# Fitting a minibinder to a Novosphingobium DUF6931 protein

This site asks a binder to cover nonpolar side chains on a set of helices while also accommodating the acidic residues and arginines around them. Burying hydrocarbon is generally favorable, but stripping water from a charge is costly unless the charge finds a partner. The target is a DUF6931 family protein from Novosphingobium sp., possibly just one domain of it, and the binder has 65 residues.

Target sequence: MSWLKVTWTQASQVLPLCPDEMPPCADAALSPKDYFDSTLASGERYDLAVGYLGAVLPRLEAVQWAAESLERAPDKAGAKVRSGPRKGMFDSVQAWLRDPSDNRRRAAWALAGQEEESSPERLLACAVYFSGGSIAPEDCEPVLPDPAICGRLAAAAILIRAYENDDSEAVLRFAVAEGDRIASS

Starting binder: MKKKLLKYAVKNLMDIVIFEVGNGNEKAIKLRKRMIEVIDDDDDDDDDDDDDLKAMLSYALNLLQ

Predicted complex (target, then binder):
């Protein structure tokens, strides 16, 4: 299945956006999907595959991917929250996904700013804020975020959710499959 | 497996968060130095390392404010 949502044409364009742990791309002509399939999607590299998916997906799709993974991945430890500030942050992410407006982007940021501890939901609310648009005060010249930060935050949300789960591999395998599906949709 | 996930999550973020905040920021410089010390520590059995990694992640997110 081709990755119709991915705008990169070669894996060598994506690897600089990833942390240095990624295996080298021996064939500079490999497509982003061919590298993913041949090098990362093997059972032992699920953590790297999550990091790569965060880099390779467009920003909206990266947030969508992480939100769906947080909601639907296996949850043996009961890490999925149903109330409180973490739920509020997750709801703000979902609201932004339904209508990606600047107001909703900044609303997610405001909720993340009321918390001090990291959580998958807080990481994802931050990813929404950094998905595009100015991160400068509204009365200042626009400042656009580094293009990699949104995807890094989305991937980190999934990695922390996997850390919270007793069966971390189950979460990672779900996320890898879900990222592949979204990239192909 | 779990310890490596937390280290990777921190590593996945920390350099880009520090870059976004600005490498001249004194708090970001201190965070980078602390990250190197914790990531390079060979004592993987220490539960305090997990708490340190979580604290660093939280601190990095607070710097983005």
């Amino acid at each position: 299945m081709s990755w119709l949502k991915v705008t990169w044409t070669q894996a060598s364009q994506v690897l600089p956006l990833c942390p240095d742990e990624m295996p080298p791309c021996a064939d500079a002509a490999l497509s982003p999907k061919d590298y993913f399939d041949s090098t990362l999607a093997s059972g032992e590299r699920y953590d790297l595959a999550v990091g790569y998916l965060g880099a390779v997906l467009p920003r909206l799709e990266a947030v969508q991917w992480a939100a769906e993974s947080l909601e639907r991945a296996p949850d043996k430890a009961g890490a999925k929250v149903r109330s409180g500030p973490r739920k509020g942050m997750f709801d703000s992410v979902q609201a932004w996904l339904r209508d990606p407006s600047d107001n909703r982007r900044r609303a997610a940021w405001a909720l993340a700013g009321q918390e001090e501890e990291s959580s998958p939901e807080r990481l994802l609310a931050c990813a929404v804020y950094f998905s595009g648009g100015s991160i400068a005060p509204e009365d200042c010249e626009p400042v656009l975020p580094d293009p990699a930060i949104c995807g890094r935050l989305a991937a980190a949300a999934i990695l922390i959710r996997a850390y919270e789960n007793d069966d971390s591999e189950a979460v990672l395998r779900f996320a890898v499959a879900e990222g592949d599906r979204i990239a192909s949709s | 497996m779990k310890k490596k996930l937390l280290k990777y999550a921190v590593k996945n973020l920390m350099d880009i968060v520090i870059f976004e905040v600005g490498n001249g920021n004194e708090k970001a410089i201190k965070l980078r130095k602390r990250m190197i010390e914790v990531i390079d520590d060979d004592d993987d059995d220490d539960d305090d390392d997990d708490d340190d990694l979580k604290a660093m992640l939280s601190y990095a997110l607070n710097l983005l404010q």

All structures and binding outcomes here are computational predictions, and none has been measured. Each variant is built on and compared with the template, meaning the best design so far. Mutations are always in the binder, which meets the target through its first and third helices and its C-terminus.

## Lys2→Arg + Leu5→Met + Ile16→Phe + Gln65→Lys

This combination is predicted to be severely damaging. In the template, Lys2 hydrogen-bonds to the target backbone at Tyr163 and Asn165, Leu5 touches the target's Ala162 and Leu172, Ile16 lies against its Asp146, Ile149 and Arg152, and Gln65 meets its Gly113. The variant has no reliable placement, so no single mutation can be blamed.

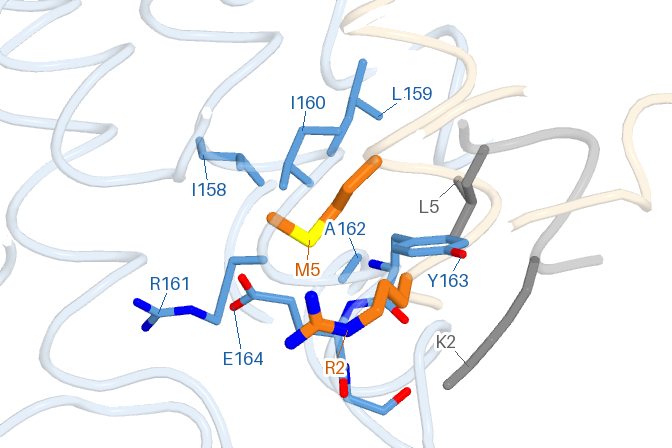
Leu5→Met and Lys2→Arg near target Ala162, Tyr163 and Asn165, overlaid on the template's pose, with old side chains gray, new ones orange and target residues blue. These views use one predicted model apiece and draw its polar contacts as dashes; a bond that most other predictions lack is treated as absent in the text.

## Lys2→Tyr + Leu5→Phe + Tyr8→Leu + Asn62→Gln

The modelled interface deteriorates sharply, and the binder's position becomes uncertain. Aromatic rings replace Lys2 and Leu5, while leucine replaces a tyrosine that spreads across target residues including Pro19, Asp47, Leu48 and Leu159. Glutamine lengthens the amide that hydrogen-bonds to the target's Arg122. Any of these changes in shape could spoil the fit.

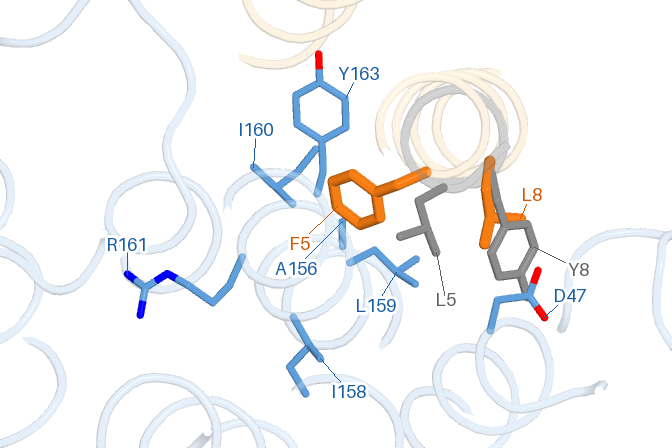
Tyr8→Leu and Leu5→Phe near target Asp47, Leu159 and Tyr163, overlaid on the template's pose.

## Tyr8→His + Ala9→Ser + Glu20→Ile + Leu61→Glu

These mutations are predicted to be very damaging. Ala9 normally sits against the target's Leu159 and Ile160, and Leu61 against its Ser118, Arg122 and Leu123, so polar replacements may be costly to bury. Histidine shrinks the ring at position 8, and isoleucine cannot reproduce the hydrogen bond from Glu20 to the target's Asp146 backbone. No dependable complex emerges to test these explanations.

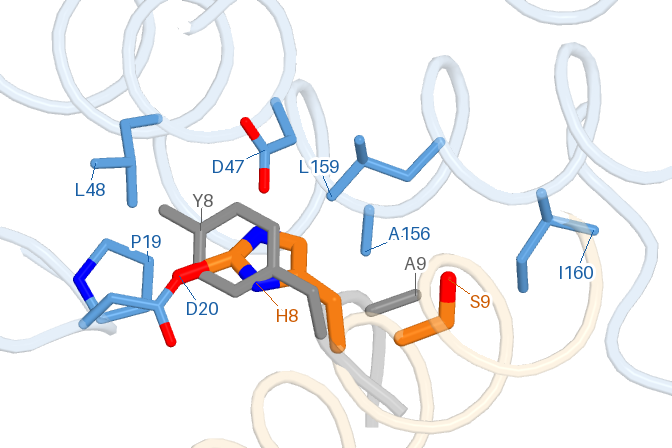
Tyr8→His and Ala9→Ser with target Pro19, Asp47, Leu159 and Ile160.

## Ile16→Glu + Leu64→Tyr

A large deterioration is predicted, with no trustworthy docking. Glutamate puts a charge where Ile16 covers the target's Ile149, near Arg152 but also near the acidic Asp146. Tyrosine adds bulk where Leu64 meets the target's Phe130. Desolvation and crowding are both plausible causes.

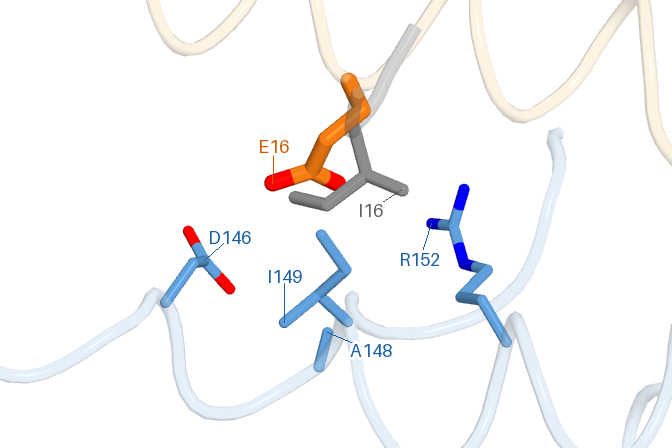
Ile16→Glu near target Asp146, Ile149 and Arg152, overlaid on the template's pose.

## Leu6→Ile + Asn12→Gln + Glu20→Asn + Lys54→Thr

Although several substitutions look mild, the modelled interface deteriorates badly. In the template, Leu6 and Lys54 both lean on the target's Tyr163, Asn12 hydrogen-bonds with its Arg152, and Glu20 reaches its Asp146 backbone. Altered length or branching could disturb any of these, but the variant's placement is too uncertain to tell.

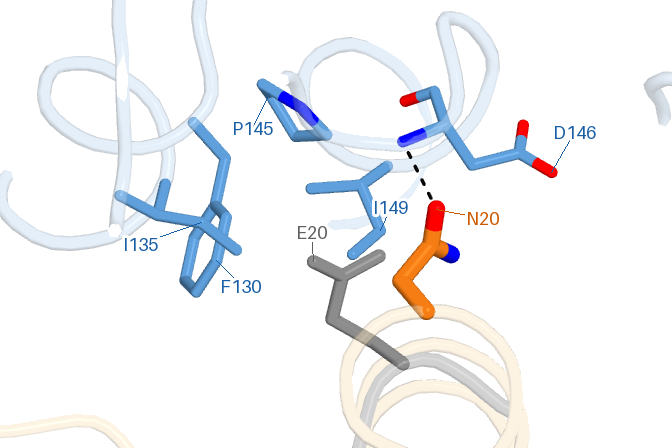
Glu20→Asn with target Pro145, Asp146 and Ile149.

## Ala9→Trp + Glu20→Ser

This pair is predicted to be highly damaging, leaving no well-defined complex. A tryptophan may simply not fit where a methyl group meets the target's Leu159 and Ile160. Serine is also probably too short to take over the contacts of Glu20 with the target's Pro145, Asp146 and Ile149.

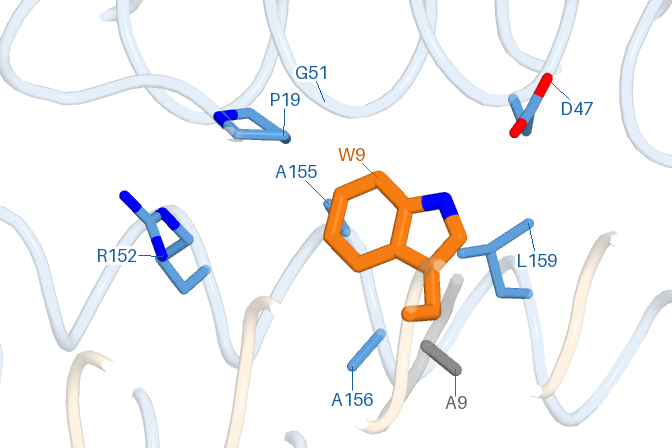
Ala9→Trp with target Ala155, Ala156 and Leu159.

## Ala9→Arg + Glu20→Leu

The modelled interface deteriorates greatly here too, and the binding geometry is unresolved. Arginine brings both bulk and charge to the nonpolar spot occupied by Ala9. Leucine could cover the target's Ile149, but its side chain cannot hydrogen-bond to the Asp146 backbone. Because both positions change together, their effects remain entangled.

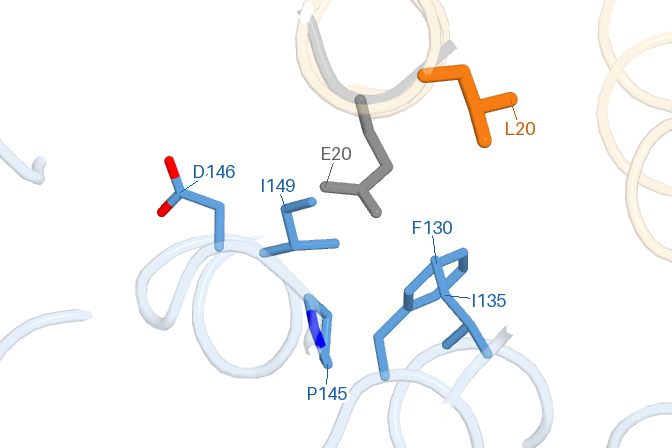
Glu20→Leu with target Pro145, Asp146 and Ile149.

## Ala9→Met + Leu13→Lys

The prediction is severe damage, without a credible bound arrangement. Methionine is nonpolar but much longer than alanine, and lysine places a positive charge where Leu13 touches the target's Arg152, Leu153 and Ala156. Taken with the serine, tryptophan and arginine variants, this suggests position 9 needs to be both small and nonpolar, though it never changes alone.

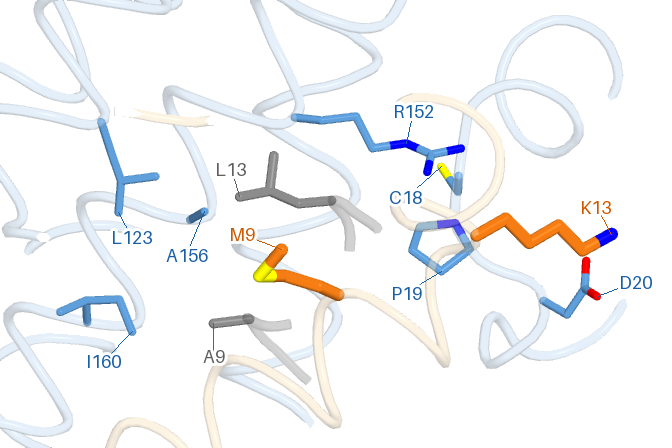
Leu13→Lys and Ala9→Met near target Arg152, Ala156 and Ile160, overlaid on the template's pose.

## Lys2→Ile + Leu57→Met

This variant is predicted to be strongly damaging and cannot be placed reliably. Isoleucine lacks the amino group that Lys2 offers to the target backbone at Tyr163 and Asn165. Methionine reshapes the side chain lying against the target's Ser118, Leu123 and Ile160. Losing the hydrogen bonds is a plausible cause, although the arginine variant suggests that a donor at position 2 is no guarantee.

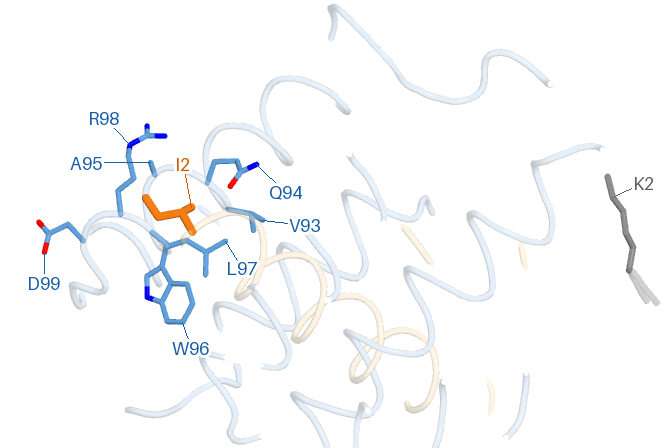
Lys2→Ile, overlaid on the template's pose, with target residues Val93 to Asp99.

## Gln65→Phe

This single mutation is predicted to be advantageous. Glutamine touches only the target's Gly113, whereas phenylalanine also reaches Trp109, Ala112 and Cys126. The likely reason for the gain is that the ring covers a nonpolar patch that the amide leaves largely unused. Nearby, the binder's Leu61 trades the target's Ser118 for Cys126. This variant becomes the template.

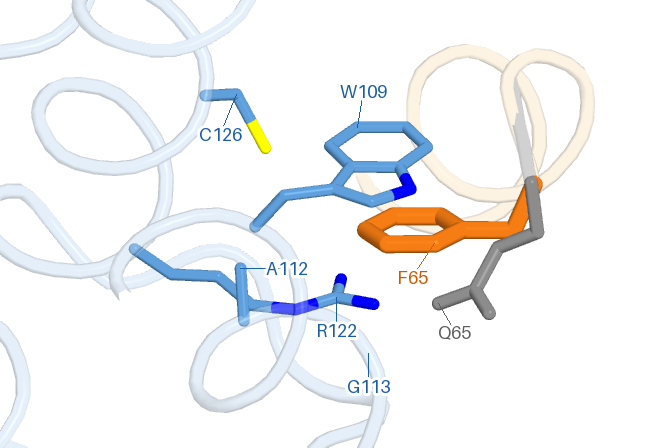
Gln65→Phe with target Trp109, Ala112, Gly113 and Cys126.

## Tyr8→Ile + Leu61→Glu

The modelled interface deteriorates markedly. Ile8 keeps the target's Asp47 and Leu159 but gives up Pro19, Leu48 and Gly51. Glu61 gains a salt bridge to the target's Arg122 and a hydrogen bond to Ser118, yet loses Cys126 and puts a carboxylate against Leu123. Those polar bonds may not repay the cost of burying a charge, although the mutation at position 8 could also contribute.

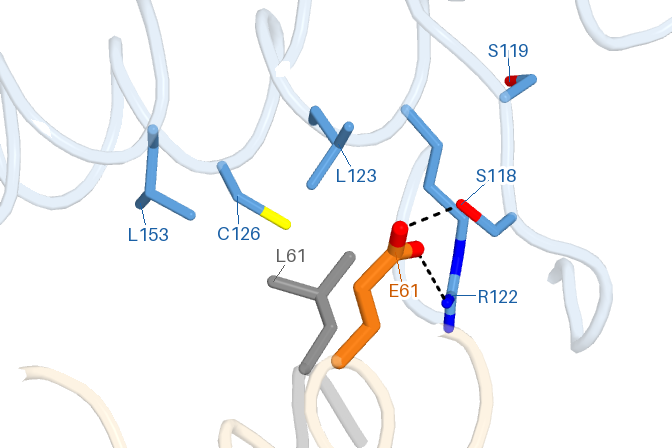
Leu61→Glu with target Ser118, Arg122, Leu123 and Cys126.

## Asp15→Leu + Leu64→Val

Together, these mutations are predicted to be advantageous. Asp15 forms a salt bridge with the target's Arg152, while leucine instead nestles among Asp146, Ala148, Ile149 and Arg152. Val64 retains the target's Phe130 but no longer reaches Ile149. Elsewhere, the binder's Lys11 gains a salt bridge to the target's Asp20, and Asn12 loses its hydrogen bonds to Arg152.

Broader packing at position 15 may outweigh the lost ion pair, but neither mutation is tested alone. Both enter the template.

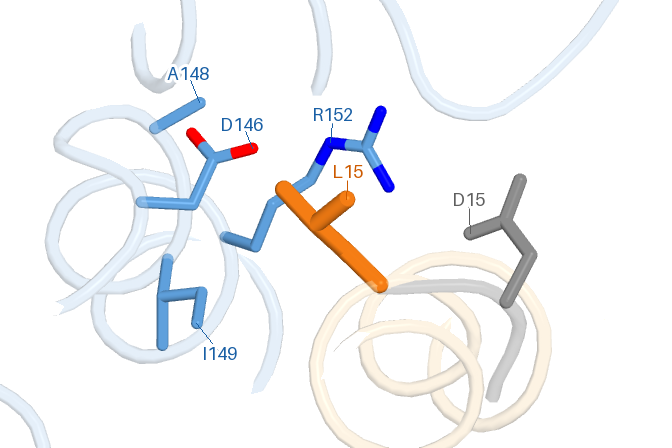
Asp15→Leu with target Asp146, Ala148, Ile149 and Arg152.

## Asn12→Leu + Asp50→Lys

This pair is predicted to be tolerated, with essentially no net change. Leu12 keeps the target's Pro19 and Arg152, adds Ala155 and Ala156, and hydrogen-bonds to Arg152 through its own backbone. Lys50 only grazes the target's Tyr163, to which Asp50 hydrogen-bonds. A gain and a loss may be cancelling, and the template stays as it is.

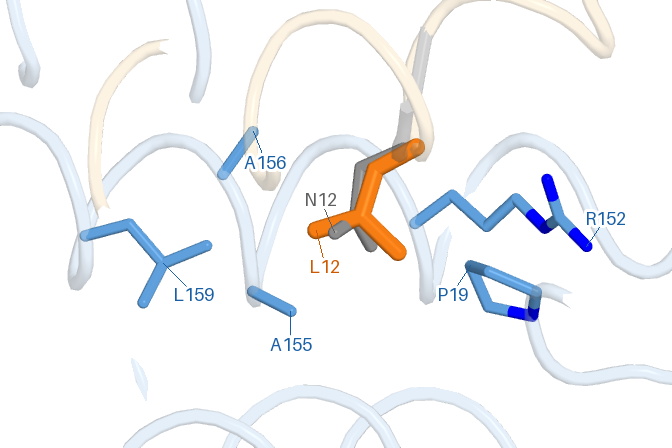
Asn12→Leu with target Pro19, Arg152, Ala155 and Ala156.

## Leu5→Ile + Ile16→Lys

The modelled interface deteriorates drastically, and no convincing complex remains. Ile16 now rests on the target's Ile149 and Leu153, an unwelcoming place for a charge. Isoleucine at position 5 moves the branch point toward the backbone, which may disturb packing against the target's Ala162, Tyr163 and Leu172.

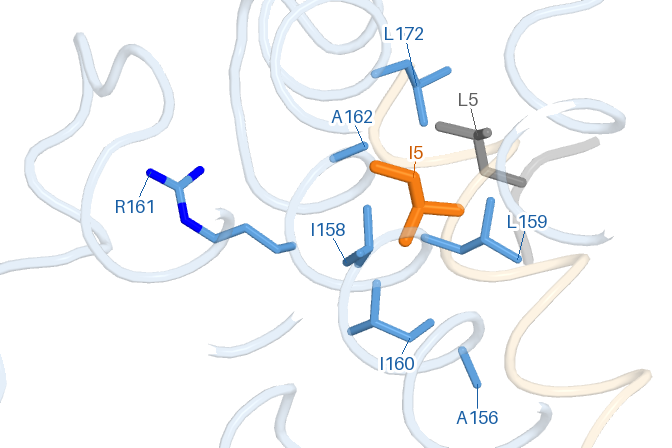
Leu5→Ile near target Leu159, Ala162 and Leu172, overlaid on the template's pose.

## Asn12→Ser + Ile16→Met + Phe19→Asp + Asp50→Asn

This set is predicted to be heavily damaging, and its docking is uncertain. The harshest chemical change replaces the binder's Phe19, which covers the target's Ile135, Pro145 and Ile149, with a carboxylate. However, serine also shortens position 12, methionine lengthens position 16, and asparagine neutralizes the partner of the target's Tyr163, so the cause remains open.

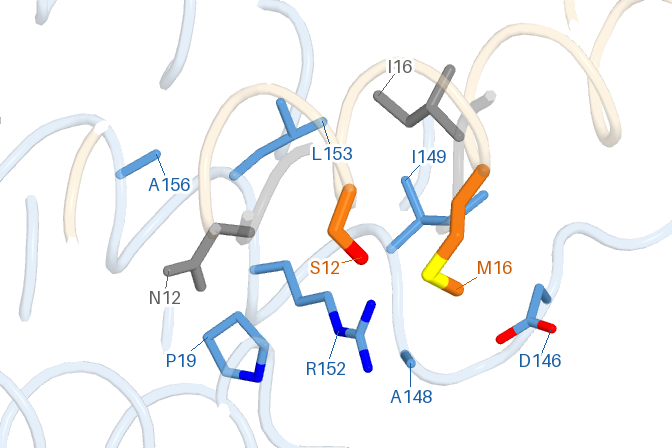
Ile16→Met and Asn12→Ser with target Pro19, Ile149, Arg152 and Leu153.

## Lys11→Glu

On its own, this mutation is predicted to be severely damaging. Lys11 forms a salt bridge with the target's Asp20. Glutamate loses that bridge, touches the target's Pro19 and sits near its like-charged Glu21, while the binder's Tyr8, Asn12 and Phe19 also lose some packing. Exchanging attraction for repulsion beside this acidic stretch is the likely explanation.

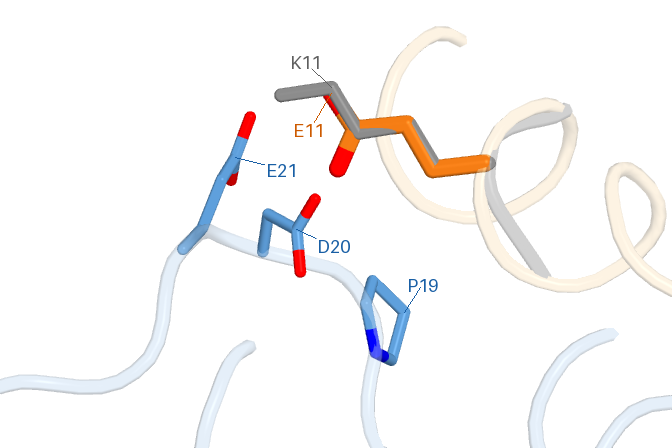
Lys11→Glu with target Pro19, Asp20 and Glu21.

## Tyr8→Ile + Ile16→Val + Asp52→Glu + Leu57→Ile

The modelled interface improves with this combination. Ile8 retains only the target's Asp47 and Leu159, Val16 keeps Leu153 but leaves Ile149, and Ile57 merely brushes Ser118, Leu123 and Ile160. Position 52 has no persistent target contact before or after. The binder's Lys4 gains a salt bridge to the target's Asp47, but with so much packing lost, the contacts do not readily explain the result.

All four mutations enter the template. Since Ile8 is acceptable here, Glu61 becomes the likelier culprit in the earlier Tyr8→Ile + Leu61→Glu variant, though the backgrounds differ.

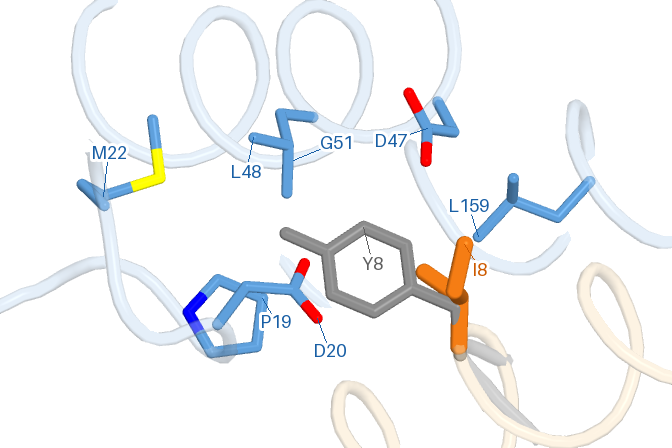
Tyr8→Ile with target Pro19, Asp47, Leu48 and Leu159.

## Lys11→Glu + Ser58→Asp

This pair is predicted to be damaging. Glu11 again forfeits the salt bridge to the target's Asp20 and lies close to Glu21. Asp58 preserves serine's hydrogen bond to the target's Ser118 backbone, adds one to its side chain and touches Glu117. The setback is smaller than for Lys11→Glu alone, but the template has changed, so Asp58 cannot be credited with softening it. Neither mutation is kept.

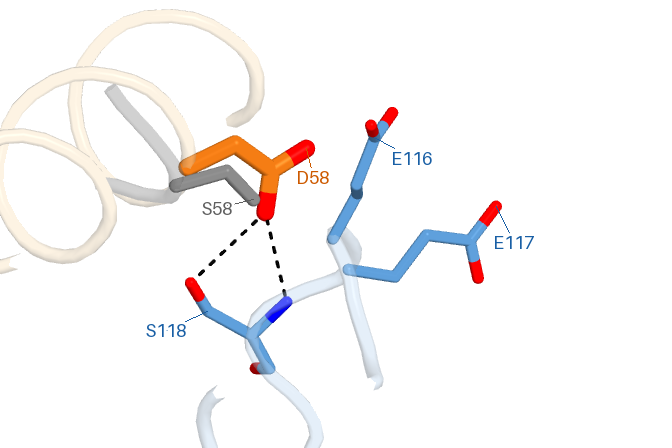
Ser58→Asp with target Glu116, Glu117 and Ser118.

## The resulting design

The best design carries Tyr8→Ile + Asp15→Leu + Ile16→Val + Asp52→Glu + Leu57→Ile + Leu64→Val + Gln65→Phe. Its interface is modelled with confidence and is predicted to be far better than the starting one.

Final binder: MKKKLLKIAVKNLMLVVIFEVGNGNEKAIKLRKRMIEVIDDDDDDDDDDDDELKAMISYALNLVF

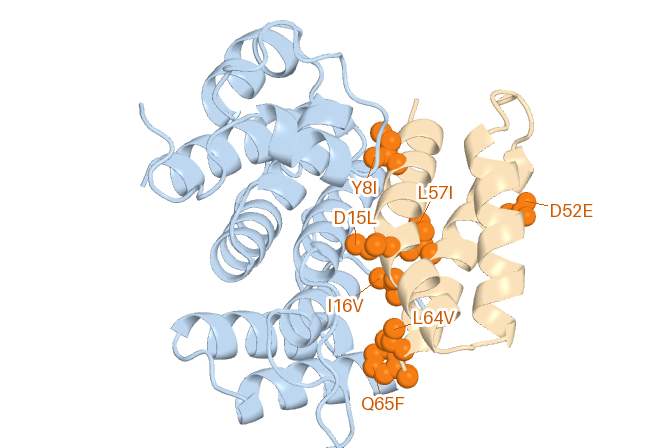
The final complex, with the target pale blue, the binder pale orange and side chains that differ from the start shown as orange spheres.

## What this target wants from a binder

The clearest predicted preferences come from single mutations: phenylalanine at binder position 65, against the target's Trp109 patch, and lysine rather than glutamate at position 11, beside the target's Asp20 and Glu21.

The remaining evidence comes from combinations and is less certain. Along the first helix, the predictions favor a nonpolar face: leucine at 5, 13 and 15, isoleucine or tyrosine at 8, alanine at 9, valine or isoleucine at 16, and phenylalanine at 19. This face covers the target's Ile149, Leu153, Leu159, Ile160 and their neighbors. On the third helix, they favor leucine at 61 against the target's Leu123 and Cys126, and a compact aliphatic residue at 64 against its Phe130.

Polar contacts complete the modelled interface, with Lys2 and Asp50 bonding to the target's Tyr163, Ser58 to its Ser118, and Asn62 to its Glu116 and Arg122. The binder's Glu20 also seems worth keeping, since every variant replacing it fares poorly, although it has no steady contact in the final model.

The predictions argue against bulk at position 9, a negative charge at 11, and charged side chains at 13, 16, 19 or 61. Where a position faces nonpolar target surface, they tend to favor a well-fitted hydrophobic side chain, even when a nearby arginine offers a salt bridge.